The site on this target, a DJ-1/PfpI family protein from Alicyclobacillaceae, posed a mixed chemical problem. Leucines and aromatic rings lay close to charged side chains and exposed backbone, so a binder had to cover nonpolar surface while accommodating the polar groups around it.

Target sequence: MKAALMALEGCSLWQTGQLARVLVKNDWRVRTLTLQGSPIATDGGQRIASDGKLEEAVAMEYNMVLLPGGDYATASVFNAHAMRFLRQADGHNAWIAATGRGVALLAAAGMLGGLRVAVDEPTKTAFPTLFTNMRLVMGKAAVDGNIVTAHATADAEVTEAVAKYVRLLTTL

Starting binder, a 71-residue minibinder: MKTVEEAFSDIIEELIDWLEEEGKNVSEEELKKFVKKLVKEYIPKLESEDERNVLRNMVKVLYRNLVRIRR

Here is the predicted structure of the unmutated complex.
């Protein structure tokens, strides 16, 4: 079982860190994908090594995508390679867990239409036109199909939403 | 009444228990039948048709992933 961590320049790694730990504890491999295949800097000042270039990554190899937010650039939200990877992962029924500004990237990719979506106020304020064709929930996290959306501060909720699914897959 | 999240969580727990009891030799047909039974059990516990459709889609995606992984 493999998960892709989509690590954009300036991402908040902690937003999906609890989930990544659950995956590793259940013998999943977590691969860090970056736009250029080179290390990136987080918004916490860490440099993160890359396991691969996002453009070259094969979405079908991954059972889950972790998409943390952060105050990363608007160009990252609309990056064509990121959107293509996410659409392909969705097409193969990979789980996609997005938090904070990562939710805007899913919206920009056209993946949230008609779904129940949790988006925090800073993200909605930054991208007001992206959240008009979906069902915004009051809670900090929402699951709809294979897609988990959450507020930037809802790392525990996003982890809980998929932890039992990870256990089920281990039971198989 | 349950939320969609609670119903989905309960379905996963019942699947884990059933698979542990039945062992690894469960056929794809038996798995499909049991998943359908669970959906029928949980649908009436939701408050709205919108929530029912969300649960159906969540379980559909779950089932497709279970089949793919067992191959």
């Amino acid at each position: 079982m493999k998960a892709a961590l989509m690590a954009l320049e300036g991402c908040s790694l902690w937003q999906t860190g609890q989930l990544a730990r659950v995956l590793v504890k259940n013998d999943w491999r977590v691969r860090t994908l970056t736009l250029q295949g080179s290390p990136i800097a987080t918004d916490g000042g860490q440099r993160i090594a890359s396991d691969g270039k996002l453009e070259e990554a094969v979405a079908m190899e991954y059972n889950m995508v972790l998409l943390p937010g952060g105050d990363y650039a608007t160009a990252s939200v609309f990056n064509a390679h990121a959107m293509r990877f996410l659409r392909q992962a969705d097409g193969h029924n990979a789980w996609i867990a997005a938090t904070g500004r990562g939710v805007a990237l899913l919206a920009a990719a056209g993946m949230l239409g008609g779904l129940r979506v949790a988006v925090d106020e800073p993200t909605k304020t930054a991208f007001p036109t992206l959240f008009t064709n979906m069902r915004l929930v009051m809670g900090k996290a929402a699951v709809d199909g294979n897609i988990v959306t959450a507020h930037a501060t809802a790392d525990a909720e996003v982890t809980e939403a998929v932890a039992k699914y990870v256990r089920l897959l281990t039971t198989l | 009444m349950k939320t969609v999240e609670e119903a989905f969580s309960d379905i996963i727990e019942e699947l884990i228990d059933w698979l542990e009891e039945e062992g690894k030799n469960v056929s794809e047909e038996e798995l499909k039948k049991f998943v359908k039974k669970l959906v029928k059990e949980y649908i009436p516990k939701l408050e709205s048709e919108d929530e029912r459709n969300v649960l159906r889609n969540m379980v559909k995606v779950l089932y497709r992933n279970l089949v793919r992984i067992r191959r």

The binder met the target through helices 1 and 3, and mutations were tried in successive rounds, each on the running best. All structures and outcomes here were computed, and no affinity was measured.

## Round 1: N57R

The N57R change was predicted to help binding. In binder helix 3, N57 had only grazed target D144 and G145, whereas arginine formed a salt bridge with D144. Its length and positive charge probably suited a carboxylate that the short, neutral asparagine had left largely unused. N57R was carried forward.

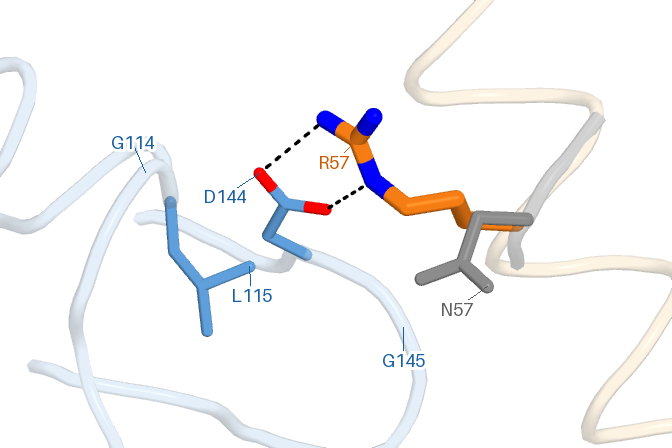
Binder mutation N57R, with the old side chain in gray, the new one in orange, and target residues including D144 and G145 in blue. Dashes in these pictures mark polar contacts in a single prediction; the text goes by what most predictions agree on, which may be fewer bonds.

## Round 2: I12F and E13D

The variant carrying I12F and E13D, both in helix 1, was predicted to bind less strongly than the running best. F12 lay against the same target residues as isoleucine had: K164, Y165 and L168. D13 kept the salt bridge to target K164 but lacked glutamate's bridge to R167. Elsewhere, binder F8, L15 and M58 lost contact with target W95, L168 and G145, respectively. The bulkier ring may have pushed the helix away, although this round could not separate the mutations. Neither was retained.

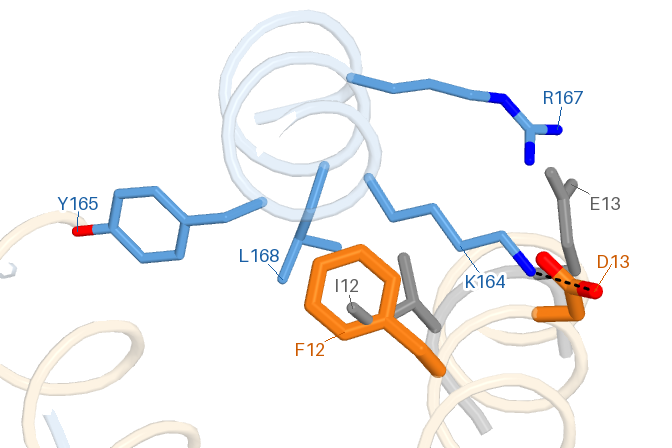
Binder mutations I12F and E13D beside target K164, Y165, R167 and L168.

## Round 3: R57K and L62D

R57K and L62D together were expected to lower affinity sharply. No reliable bound arrangement emerged, so the new contacts could not be described. In helix 3, R57 had paired with target D144, and L62 had rested against target Y165 and L168. Lysine preserved the positive charge, whereas aspartate brought a carboxylate to a nonpolar patch, where shedding water is costly. L62D was therefore the likelier cause, though it was not tested alone. The pair was discarded.

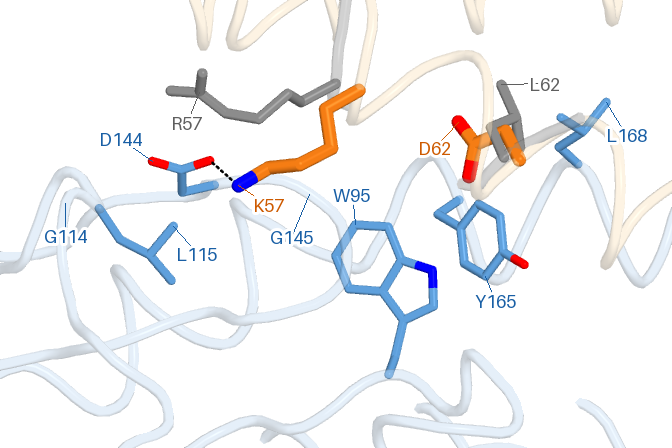
Binder mutations R57K and L62D with target residues including D144, Y165 and L168.

## Round 4: E13D and L62V

In the predictions, combining E13D with L62V helped binding. Binder D13 stayed against target K164 and kept that salt bridge, while giving up the one to R167. The smaller V62 still touched target Y165 but no longer reached L168. Binder R68 also gained a hydrogen bond and close contact with target H92.

Valine kept position 62 nonpolar and might have let helix 3 settle differently, but neither mutation could be credited individually. Since E13D was compatible with a gain here, I12F became the stronger suspect for round 2. E13D and L62V both entered the running best.

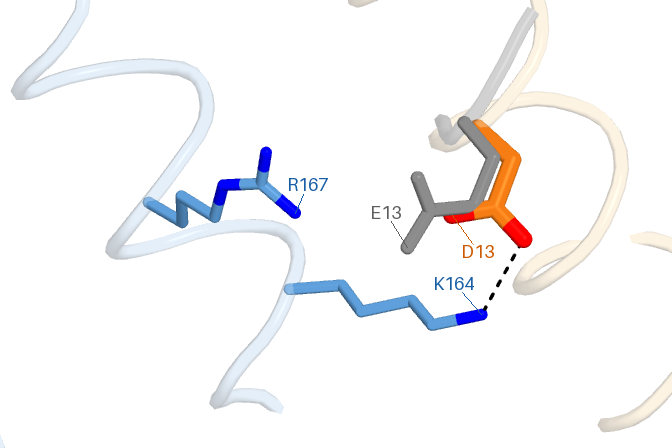
Binder mutation E13D beside target K164 and R167.

## Round 5: R68K

The R68K variant was computed to bind about as strongly as the running best. Near the end of helix 3, lysine preserved the hydrogen bond to the backbone of target H92 but lost arginine's other contacts with that residue. Those additional contacts apparently contributed little. R68 was kept.

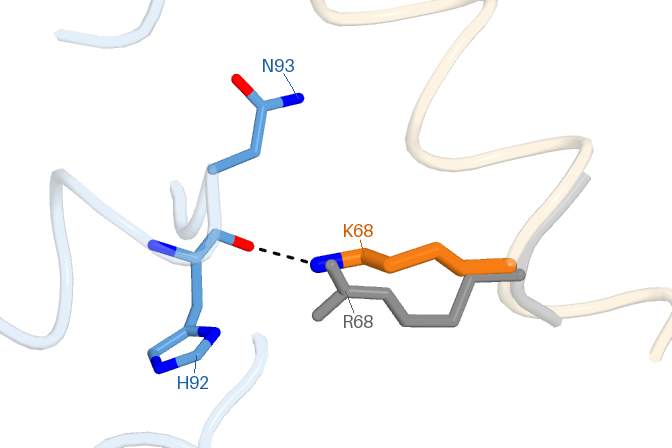
Binder mutation R68K near target H92 and N93.

## Round 6: R57H

R57H in the binder was expected to lower affinity for the target. Histidine rested against target G145, and the salt bridge to D144 disappeared. Binder V54 also lost contact with target R116, as did binder V61 with target G145. Shorter than arginine and mostly uncharged at neutral pH, histidine was probably a poor partner for the carboxylate, in agreement with round 1. R57 remained in place.

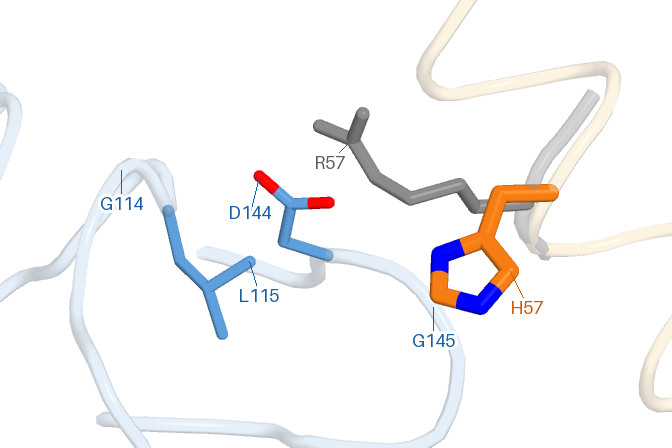
Binder mutation R57H with target G114, L115, D144 and G145.

## Round 7: E51D and M58T

The E51D and M58T changes in helix 3 were predicted to help. E51 had made no persistent target contact, whereas D51 formed salt bridges with target R116 and R135, although binder D50 lost its own bridge to R135. M58 had lain across target V143, D144 and G145; threonine stayed against G145 and hydrogen-bonded to its backbone.

Binder V4 also reached target R116, binder E5 bonded to the backbone of target V143, and binder N65 added a hydrogen bond to target N93. Both better charge pairing and a small polar side chain facing exposed backbone were plausible benefits, but their shares were unresolved. Both mutations were carried forward.

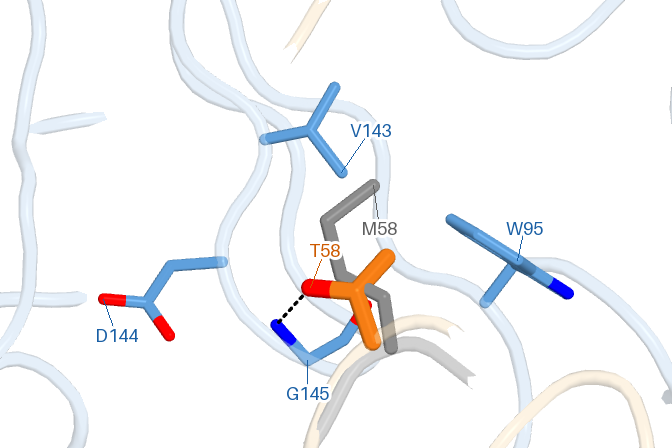
Binder mutation M58T with target W95, V143, D144 and G145.

## Round 8: R68K

Tried on the updated design, R68K gave a variant predicted to bind about as strongly as the running best. Binder R68 now made only its hydrogen bond to the backbone of target H92, and lysine reproduced it. Either long, basic side chain evidently could serve as the donor. The mutation was not adopted.

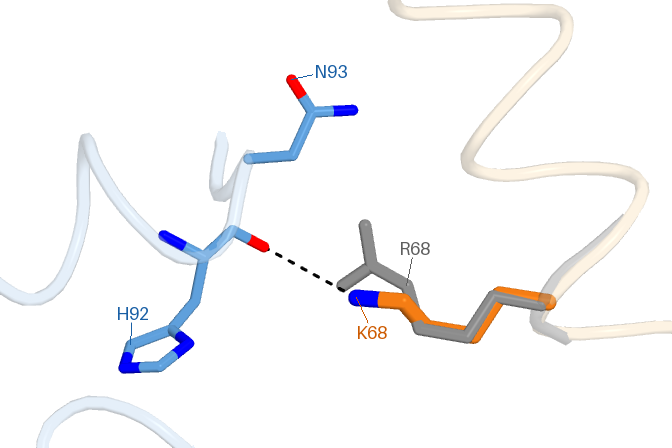
Binder mutation R68K beside target H92 and N93.

## Round 9: V54A

V54A in the binder was expected to raise affinity for the target. Alanine in helix 3 touched target R116 and D144, just as valine had. Around it, binder D50 regained its contact and salt bridge with target R135, binder D51 lost its bridge to that arginine, and binder E5 came against target V143.

The contacts at position 54 did not themselves explain the gain. A smaller side chain may have eased crowding among the charged groups, and alanine also favors helices more than valine does. V54A was carried forward.

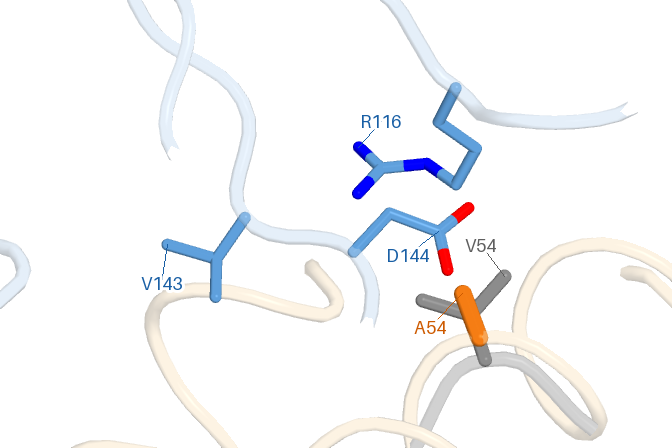
Binder mutation V54A with target R116, V143 and D144.

## Round 10: F8V

The F8V change was predicted to make little difference. In helix 1, F8 had leaned on target W95, while valine made no lasting target contact. Binder I12 picked up contact with target Y165, and binder T58 with target G145. The aromatic contact was either dispensable or offset by these adjustments. F8 was retained.

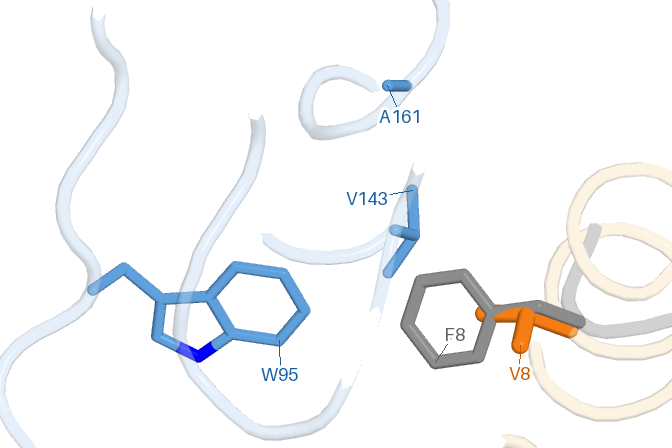
Binder mutation F8V with target W95, V143 and A161.

## Round 11: N65F and R68P

With N65F and R68P in helix 3, the binder was predicted to hold the target less strongly than the running best did. N65 had hydrogen-bonded to target N93, including its backbone; phenylalanine replaced these bonds with nonpolar contact against target N93, W95 and Y165. P68 lost the bond to target H92 and found no stable partner. Binder L19 reached target L172, but binder I16 and V61 left target R167 and N93, respectively.

The ring might have covered polar groups without satisfying them, and proline might have distorted the helix. The two effects could not be separated, and both mutations were rejected.

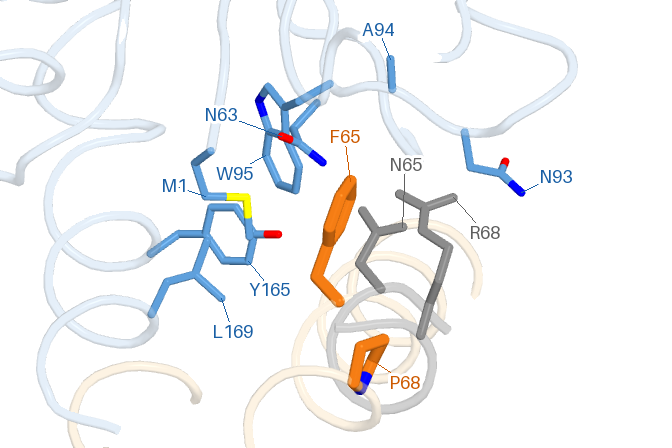
Binder mutations N65F and R68P with target residues including N93, W95 and Y165.

## Round 12: K24M and R68Y

K24M and R68Y together were expected to leave affinity essentially intact. K24, in a binder loop, had rested on target L172, whereas methionine only skimmed target T171 and L172. Y68 made no sustained contact and lost the bond to target H92. Binder F8 and T58 gained contact with target V143 and G145, respectively, while binder I69 left target L172.

The H92 bond thus appeared dispensable, suggesting that its loss alone did not account for round 11. The running best was unchanged.

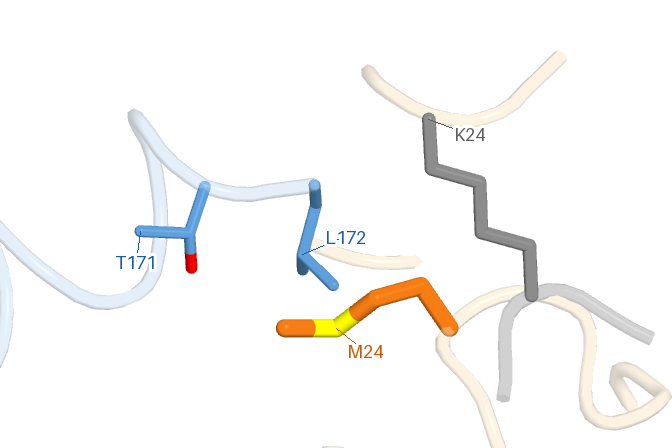
Binder mutation K24M near target T171 and L172.

## Round 13: I16T and R57K

The I16T and R57K changes had little predicted effect. In helix 1, I16 had spanned target R167, L168 and T171, whereas threonine touched only L168. K57 preserved the salt bridge to target D144. Binder T58 and V62 gained contact with target G145 and W95, respectively, while binder E5 lost its nonpolar contact with target V143, and binder N65 and R68 lost their bonds to the target backbone.

Lysine's ability to maintain the bridge suggested that position 57 chiefly needed a long cation, and further implicated L62D in round 3. Neither I16T nor R57K was kept.

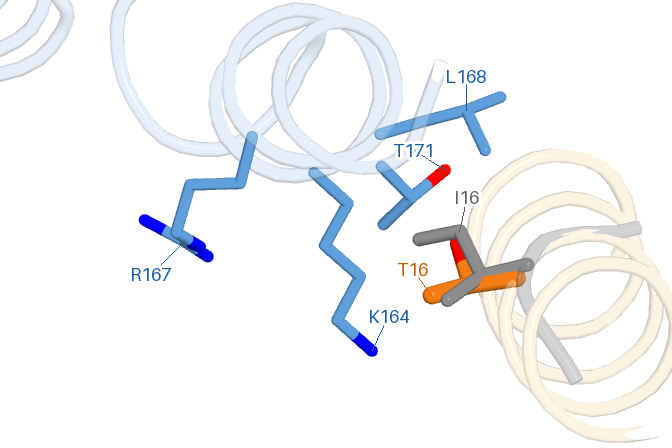
Binder mutation I16T with target K164, R167, L168 and T171.

## Round 14: K24N

The K24N variant was modelled as binding about as strongly as the running best. Asparagine in the binder loop gave up lysine's contact with target L172 for a marginal approach to T171 and L172. As with methionine, loosening this peripheral contact seemed to cost little. K24 stayed.

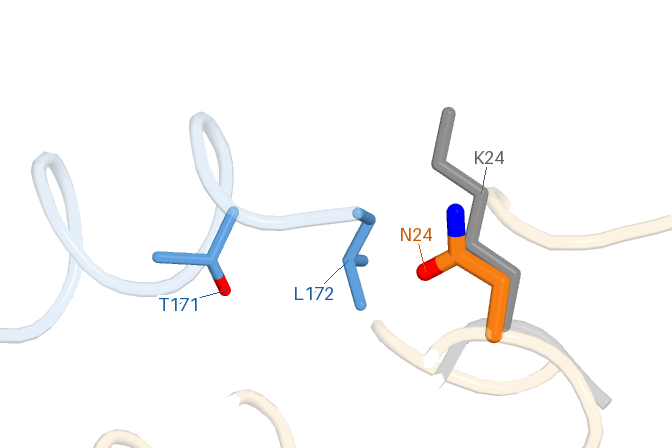
Binder mutation K24N near target T171 and L172.

## Round 15: L19Y and R64L

L19Y and R64L were expected to leave affinity about where it was. In helix 1, L19 had scarcely reached target L168 and T171, while tyrosine lay against L168 and L172. In helix 3, position 64 only brushed target N93, whether arginine or leucine. Binder I12 and T58 gained contact with target Y165 and G145, respectively. However, binder V61 and N65 each lost an interaction with target N93, and binder I69 left target L172. Gains and losses may have cancelled, and the pair was not adopted.

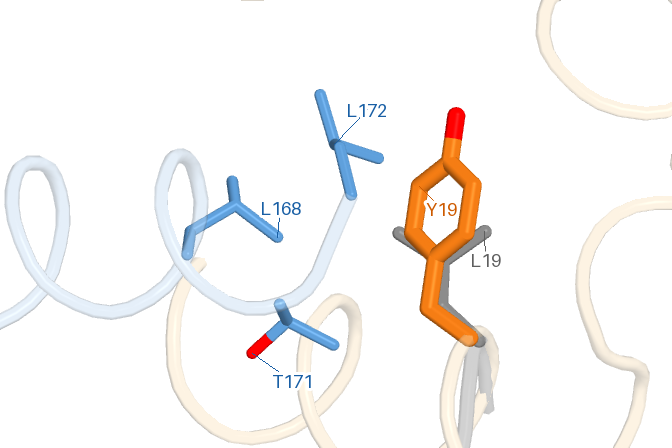
Binder mutation L19Y with target L168, T171 and L172.

## The resulting design

The best design overall came from round 9 and carried E13D, E51D, V54A, N57R, M58T and L62V. It was predicted to bind far more strongly than the starting binder, with a confidently modelled interface.

Final binder sequence: MKTVEEAFSDIIDELIDWLEEEGKNVSEEELKKFVKKLVKEYIPKLESEDDRNALRRTVKVVYRNLVRIRR

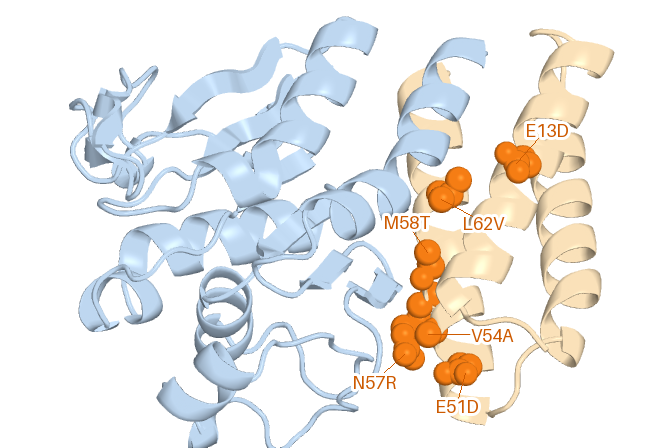
The whole final complex, with the target in pale blue, the binder in pale orange, and side chains that differ from the start as orange spheres.

## What the target wants from a binder

The predictions favored nonpolar side chains over target Y165, L168, L169 and L172, supplied by binder I12, L15, I16, V62, L66 and I69. Around that patch, they favored complementary charges: a long cation at binder position 57 for target D144, and acids at binder positions 5, 13, 50 and 51 facing target R116, K164 and R135. Alanine was preferred to valine at binder position 54. Binder T58 and N65 provided hydrogen bonds to target G145 and N93, with binder V61 seated between them, although their individual contributions were not isolated.

Binder positions 8, 24 and 68 tolerated the loss of their contacts, and positions 16, 19 and 64 accepted substitutions made in pairs. The predictions argued directly against histidine at binder position 57. From paired mutations, and so less certainly, they also argued against a carboxylate at 62, a bulky ring at 12, and phenylalanine at 65 combined with proline at 68.